# Substitutions in a minibinder against an FMN reductase-like protein

The target was an NADPH-dependent FMN reductase-like domain-containing protein from Bacteroidota.

Target sequence: METKSLVILGSNRKNSLTESITRKALANIDFDVIDLLDHTIVHYNYDGNYPDADEFDNIIKRILPYDQIIFATPVYWYSMSGVMKVFFDRLTDLITIKKELGRSLKGKNASMIAVGADPQIPDGFEVPFKHTAAYLGIHYQGCTYYATK

Starting binder sequence: NVDRLFLEYQRRFLRYLDGELTLEEAAAKKPPKEVARRYPNFVIIRAQVLFQARAGLSSDPERARAQRRQIERQRENIREQARENERRLRRQ

Co-folded model of the target and the binder:
């Protein structure tokens, strides 16, 4: 199979403007989508004990065949969406209780698509993404910003 | 060679940024499929730049000024990234 790009969509509703803009931006790219709204991901937990319905580990395993990961999020309060933040907080498991799975992300490429109302992306918006990627050995390739007004 | 195709495609897009090509000319040349697969980040950046150009600037002067600042920062980042790609992919 040819390697595709994978979109991790973190909008707070189905058929969002973020999704629509992302699909238009990627019109010339082969990609698959994981919409975080379709999955149960509970908050990070220091005990590492999660309900059987939790899907975080399975989502990470679905990422493994892809070389390019694209995180698509609206801008809420100068940051990623809550849905995306829950996913990012759970990345802590990949450096603690699931290290082997976390090491499998090393060498991948990641970029961001952000959608917001302001004409400029918030200062510092991409800093958490850059540092998170670096810590996991993922090559951060930047953020493209779409202003909706 | 996909790297050579990418560099040629990137140089053409830089001509658009430099005002040597129109928006229509830049949009008409879609990325070759192998370039889009190997260099998707460039394709994403190109798509955003063309989207912004089609949307135009706000009629509100303050918002338009902010949009210009964002566009200028993005263009500088694209040029720096392009110089790095030239250095990396043209070296043996």
């Amino acid at each position: 199979m040819e390697t595709k790009s994978l979109v991790i969509l973190g909008s707070n509703r189905k058929n969002s403007l973020t999704e629509s803009i992302t699909r238009k931006a990627l019109a010339n790219i082969d990609f698959d989508v994981i919409d975080l709204l379709d999955h149960t991901i509970v908050h990070y937990n220091y005990d590492g004990n999660y309900p059987d319905a939790d899907e975080f580990d399975n989502i990470i395993k679905r990422i493994l065949p892809y070389d390019q990961i694209i995180f698509a999020t609206p801008v809420y309060w100068y940051s990623m969406s809550g849905v995306m933040k829950v996913f990012f907080d759970r990345l802590t498991d990949l450096i603690t209780i699931k290290k082997e799975l976390g090491r499998s992300l090393k060498g991948k490429n990641a970029s961001m698509i952000a959608v917001g109302a302001d004409p400029q992306i918030p200062d510092g918006f991409e800093v958490p993404f850059k540092h998170t990627a670096a810590y996991l050995g993922i090559h951060y390739q930047g953020c493209t910003y779409y202003a909706t007004k | 060679n996909v790297d050579r195709l990418f560099l040629e495609y990137q140089r053409r897009f830089l001509r658009y940024l430099d005002g040597e090509l129109t928006l229509e000319e830049a949009a008409a040349k879609k990325p070759p499929k192998e370039v889009a697969r190997r260099y998707p980040n460039f394709v994403i950046i190109r798509a955003q730049v063309l989207f912004q150009a089609r949307a135009g600037l706000s009629s509100d002067p303050e918002r338009a000024r902010a949009q210009r600042r964002q566009i200028e920062r993005q263009r500088e980042n694209i040029r720096e990234q392009a110089r790095e790609n030239e250095r990396r992919l043209r070296r043996q």

All structures and binding outcomes here were computed, not measured.

## Candidate 1: Phe51 to Ile

Phe51, on the binder's fourth helix, rested against target Tyr146. With isoleucine there, the binder was predicted to bind far worse, and the starting sequence remained the working design. No reliable pose emerged, but a shorter, branched side chain may have reached the tyrosine poorly.

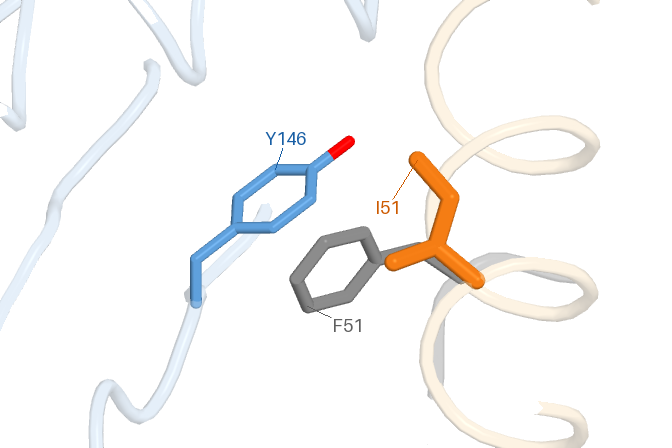
Phe51 to Ile overlaid on the earlier pose near target Tyr146, with the old side chain gray, the new one orange and target residues blue. Dashes in these pictures mark polar contacts in a single prediction; the text goes by what most predictions agree on, which may be fewer bonds.

## Candidate 2: Ile44 to Ser

Binder Ile44, on helix 4, nestled among target Leu26, Ile29, Ile70, Ile113 and Thr144. The serine variant's modelled grip was far looser, so isoleucine stayed. The complex could not be placed confidently; a small polar residue probably left this greasy patch unfilled.

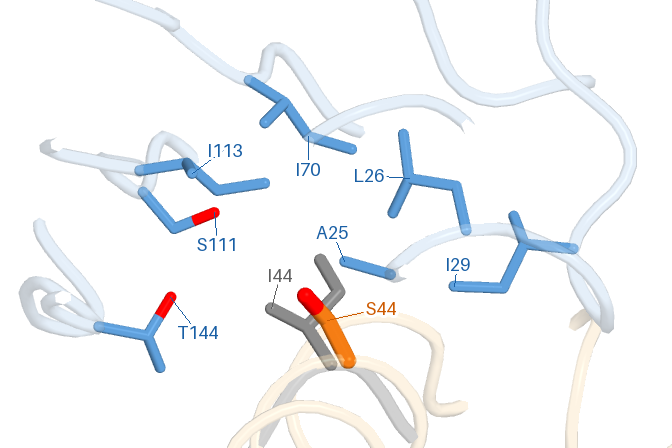
Ile44 to Ser overlaid on the earlier pose, among target Leu26, Ile29, Ile70 and Ile113.

## Candidate 3: Pro40 to Ile

Pro40, at the start of binder helix 4, touched target Gln68. In the prediction, this substitution fell far short of the working design and was dropped. There was no dependable pose to inspect, though proline's rigid ring may have helped set the helix's position.

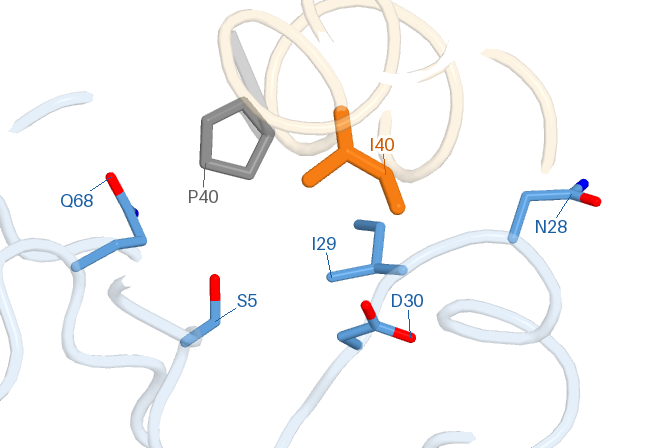
Pro40 to Ile overlaid on the earlier pose, near target Ile29 and Gln68.

## Candidate 4: Gln70 to Asn

Gln70, on binder helix 5, lay against target Gln120. Asparagine sent predicted binding sharply down and was discarded. No trustworthy pose resulted. Since asparagine keeps the amide but is a carbon shorter, reach may have mattered.

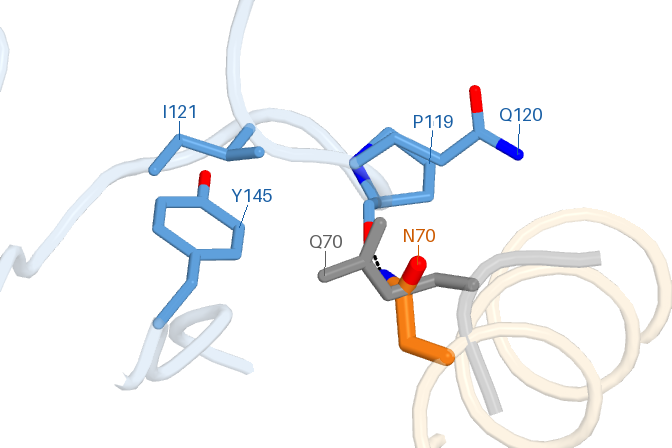
Gln70 to Asn, with target Pro119, Gln120, Ile121 and Tyr145.

## Candidate 5: Gln48 to Leu

Gln48, on binder helix 4, touched target Thr144 and Tyr146. It hydrogen-bonded to the backbone of target Tyr145 and, through its own backbone, to Tyr146. Predicted affinity improved greatly with leucine, which entered the working design.

Leu48 gave up those hydrogen bonds, kept the packing and reached target Ala25. Binder Ile45, Phe51 and Gln52 gained contacts with target Thr144, Lys24 and Tyr146, respectively, while binder Ala66 left target Gln120. Nonpolar packing was probably worth more here than hydrogen bonds that required stripping water from an amide.

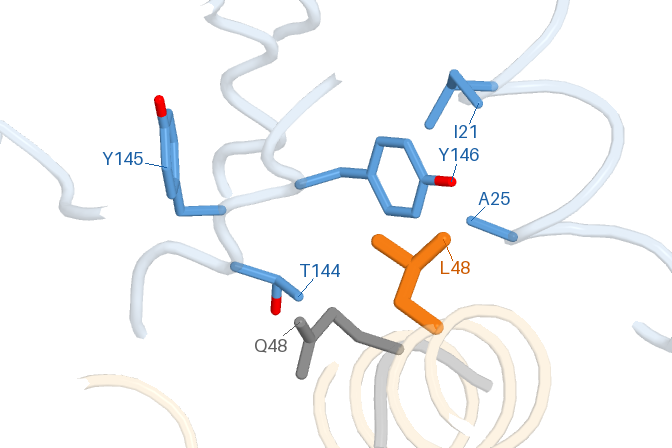
Gln48 to Leu, with target Ala25, Thr144, Tyr145 and Tyr146.

## Candidate 6: Asn41 to Tyr

Asn41, on binder helix 4, touched target Gln141 and hydrogen-bonded to its backbone. Swapping in tyrosine gave a stronger predicted binder, and the substitution was carried forward.

Tyr41 spread across target Ser111, Gln141, Gly142 and Cys143 and hydrogen-bonded to the Cys143 backbone, although binder Ile45 lost target Thr144. The broad ring likely covered strand and loop surface beyond asparagine's reach.

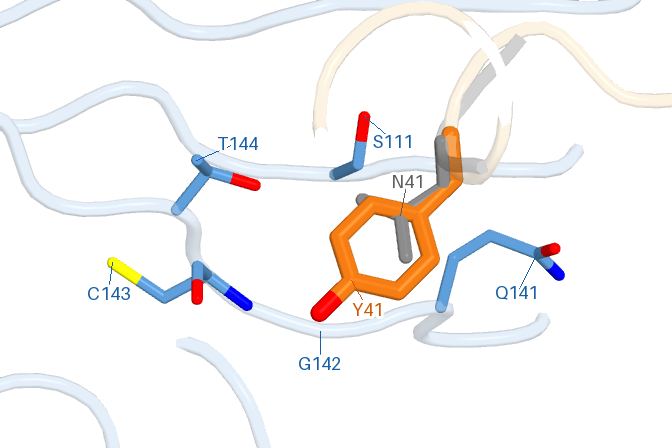
Asn41 to Tyr, with target Ser111, Gln141, Gly142 and Cys143.

## Candidate 7: Arg38 to Leu

Arg38, on binder helix 3, hydrogen-bonded through its backbone to target Gln68. The leucine variant was expected to bind about as well, and the working design stood. The bond persisted, which suggested that the side chain mattered little.

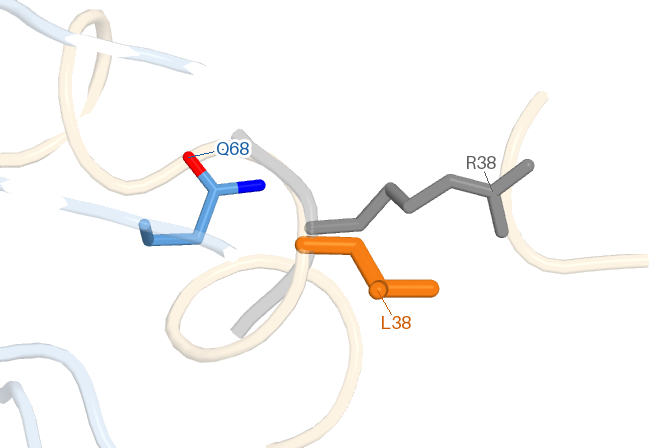
Arg38 to Leu, beside target Gln68.

## Candidate 8: Gln70 to Lys

Binder Gln70 leaned on target Gln120 from helix 5. With lysine, the computed grip was much looser, so glutamine remained. No convincing pose was found. As both a shorter amide and a longer, charged side chain had fared badly, the site seemed to suit glutamine's combination of length and neutrality.

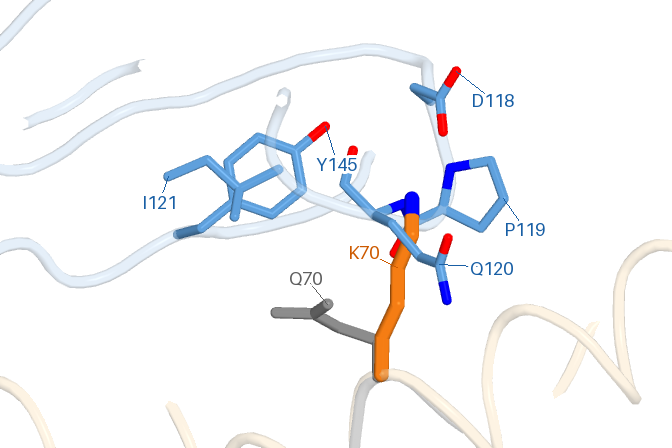
Gln70 to Lys overlaid on the earlier pose, near target Asp118, Pro119 and Gln120.

## Candidate 9: Tyr41 to Ser

Binder Tyr41 covered target Ser111 and Gln141 through Cys143. Serine was predicted to underperform the working design by a wide margin and was rejected. Ser41 touched only target Gln141, and the hydrogen bond disappeared. Binder Ile45 regained target Thr144, apparently too little to make up for the ring.

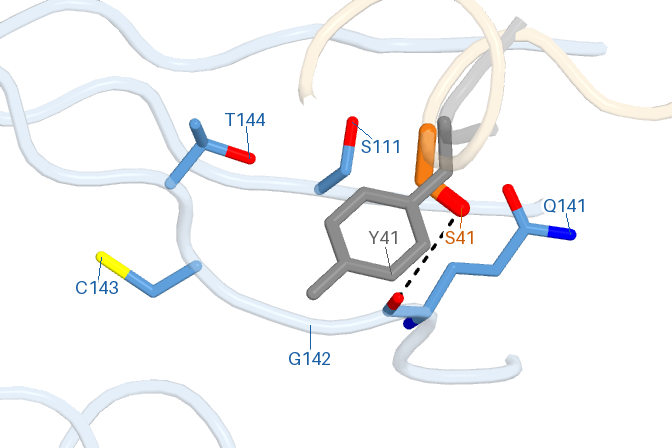
Tyr41 to Ser, with target Ser111, Gln141 and Cys143.

## Candidate 10: Ala36 to Met

Ala36, on binder helix 3, grazed target Asn28 and Ile29. Modelled binding dropped steeply with methionine, so alanine was kept.

Met36 pressed against target Asn28, and binder Gln70 gained target Tyr145 and a hydrogen bond to the target Ile121 backbone. However, binder Pro31 and Ile44 lost target Asn28 and Thr144, respectively. The added bulk may have nudged the binder out of its seat.

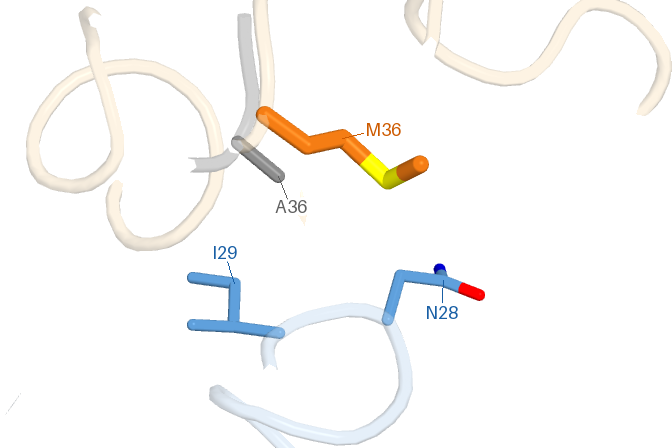
Ala36 to Met, beside target Asn28 and Ile29.

## Candidate 11: Pro40 to Ile

This substitution recurred in a binder now carrying Leu48 and Tyr41, with Pro40 still touching target Gln68. Predicted affinity diminished, and proline stayed.

Ile40 reached target Leu26, Ile29, Gln68 and Ile70, and binder Gln52 hydrogen-bonded to the target Ala147 backbone. Yet binder Ile44 lost target Ile29, and binder Pro31 lost target Asn28. The new side chain may have competed with Ile44 for the same patch while sacrificing proline's rigidity.

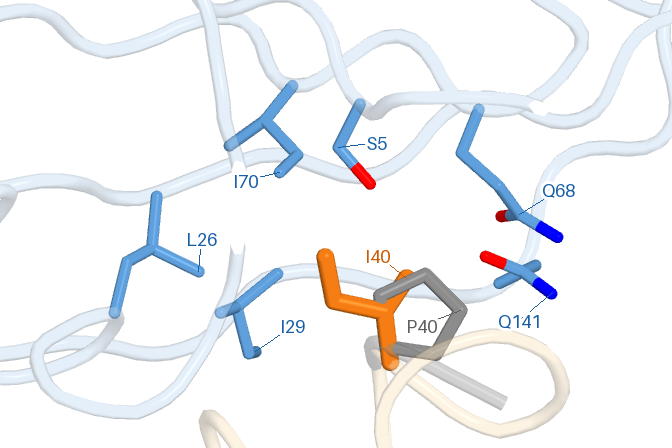
Pro40 to Ile, with target Leu26, Ile29, Gln68 and Ile70.

## Candidate 12: Arg69 to Met

Arg69, on binder helix 5, only brushed target Gln120. Swapping in methionine left predicted binding much like that of the working design, which was retained. Met69 made similarly faint contact, suggesting a peripheral position.

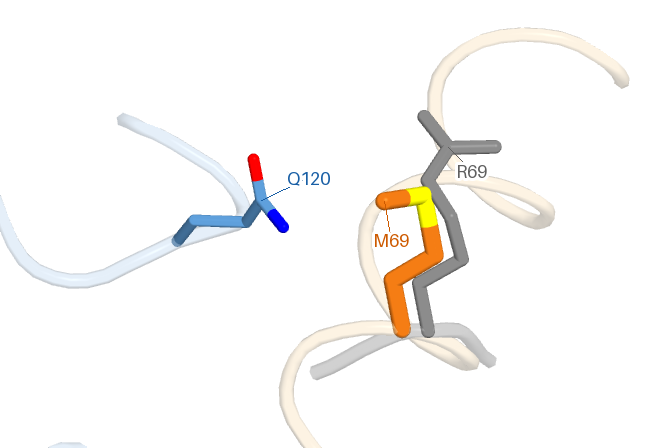
Arg69 to Met, near target Gln120.

## Candidate 13: Leu57 to Met

Leu57, in a binder loop, had no lasting contact with the target. The variant was predicted to bind about the same and was not adopted. Methionine also stayed clear of the target, which likely explained the indifference.

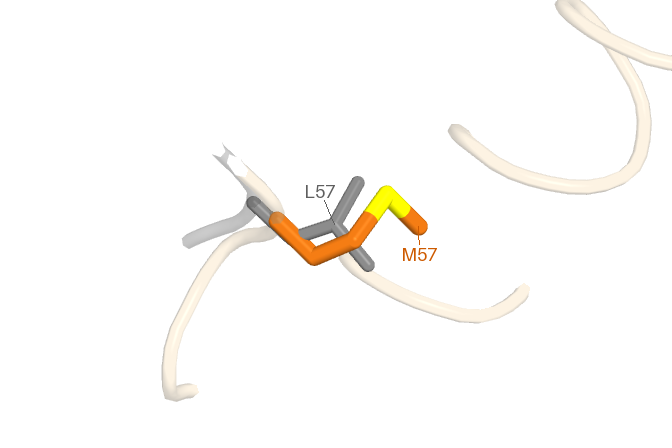
Leu57 to Met, with no target residue near enough to draw.

## Candidate 14: Ala47 to Lys

Ala47, on binder helix 4, sat against target Ala25. The lysine variant's predicted hold was far looser, so alanine remained.

Lys47 still touched target Ala25, binder Ala66 regained target Gln120, and binder Gln70 hydrogen-bonded to the target Ile121 backbone. These contacts did not explain the loss; crowding or repulsion from nearby target Lys24 may have contributed.

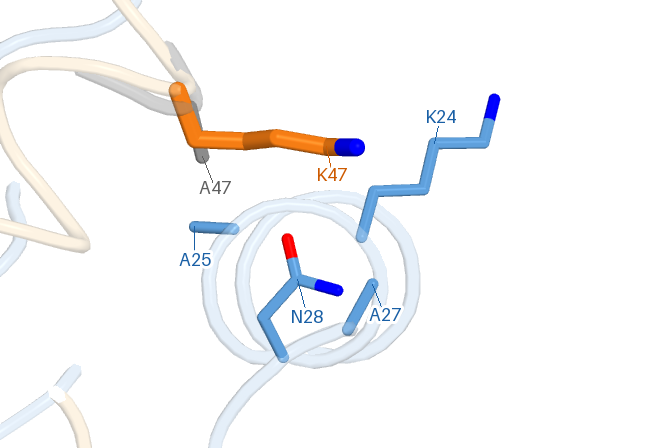
Ala47 to Lys, with target Lys24, Ala25 and Asn28.

## Candidate 15: Tyr41 to Thr

Binder Tyr41 lay over target Ser111 and Gln141 through Cys143. The threonine candidate was computed to trail the working design badly and was set aside. Like serine, it reached only target Gln141, suggesting that a hydroxyl without the ring's reach was insufficient.

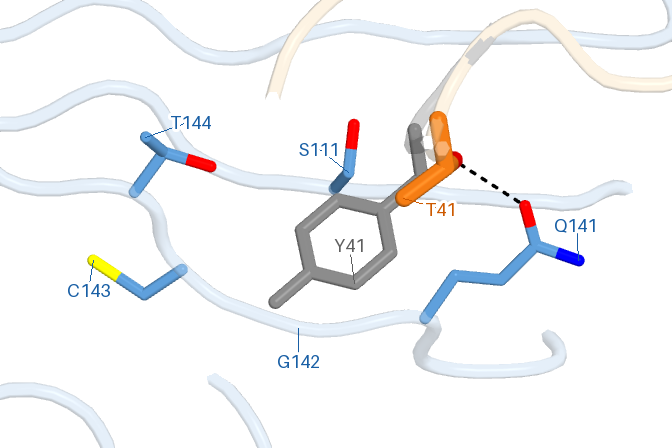
Tyr41 to Thr, with target Ser111, Gln141 and Cys143.

## Candidate 16: Phe51 to Glu

Phe51, on binder helix 4, now touched target Ile21, Lys24 and Tyr146. Predicted binding rose with glutamate, which joined the working design.

Glu51 lost target Ile21 but kept Lys24 and Tyr146, forming a salt bridge with the lysine. Binder Gln52 also met target Ala147 and hydrogen-bonded to its backbone. Glutamate probably preserved enough packing while adding a charge pairing that neither phenylalanine nor isoleucine could offer.

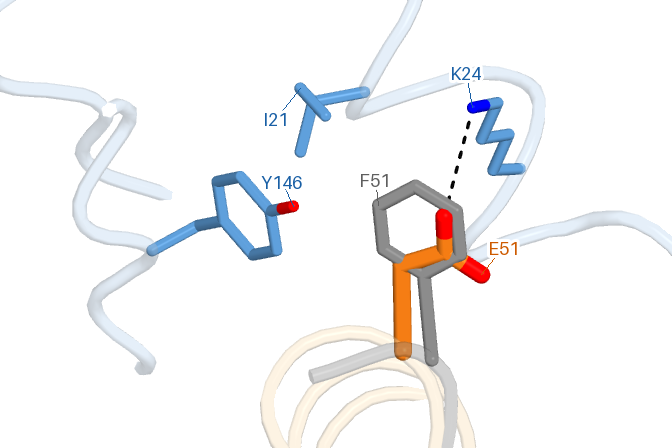
Phe51 to Glu, with target Ile21, Lys24 and Tyr146.

## What the target wants from a binder

The best design was candidate 16, combining Gln48 to Leu, Asn41 to Tyr and Phe51 to Glu. It was predicted to bind far better than the start, with a confidently modelled interface.

Final binder sequence: NVDRLFLEYQRRFLRYLDGELTLEEAAAKKPPKEVARRYPYFVIIRALVLEQARAGLSSDPERARAQRRQIERQRENIREQARENERRLRRQ

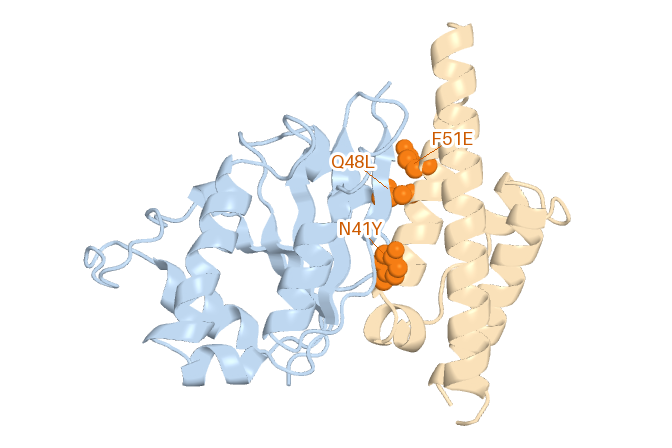
The final complex, with the target pale blue, the binder pale orange and side chains that differ from the start as orange spheres.

The predictions favored an interface carried by binder helix 4. They preferred nonpolar Ile44 on the patch around target Leu26 and Ile70, and nonpolar Leu48 between target Ala25 and Thr144. They also favored a large aromatic Tyr41 reaching target Cys143, an acidic Glu51 facing target Lys24, and the binder's rigid Pro40 and small Ala36 and Ala47. On binder helix 5, Gln70 was preferred beside target Gln120; binder Arg63 also made hydrogen bonds to the target but was never varied.

On the binder, the predictions argued against small polar residues at 41 and 44, isoleucine at 40 and 51, methionine at 36, lysine at 47, and asparagine or lysine at 70. The substitutions tried at 38, 57 and 69 made little difference. Added contacts alone did not ensure better predicted binding.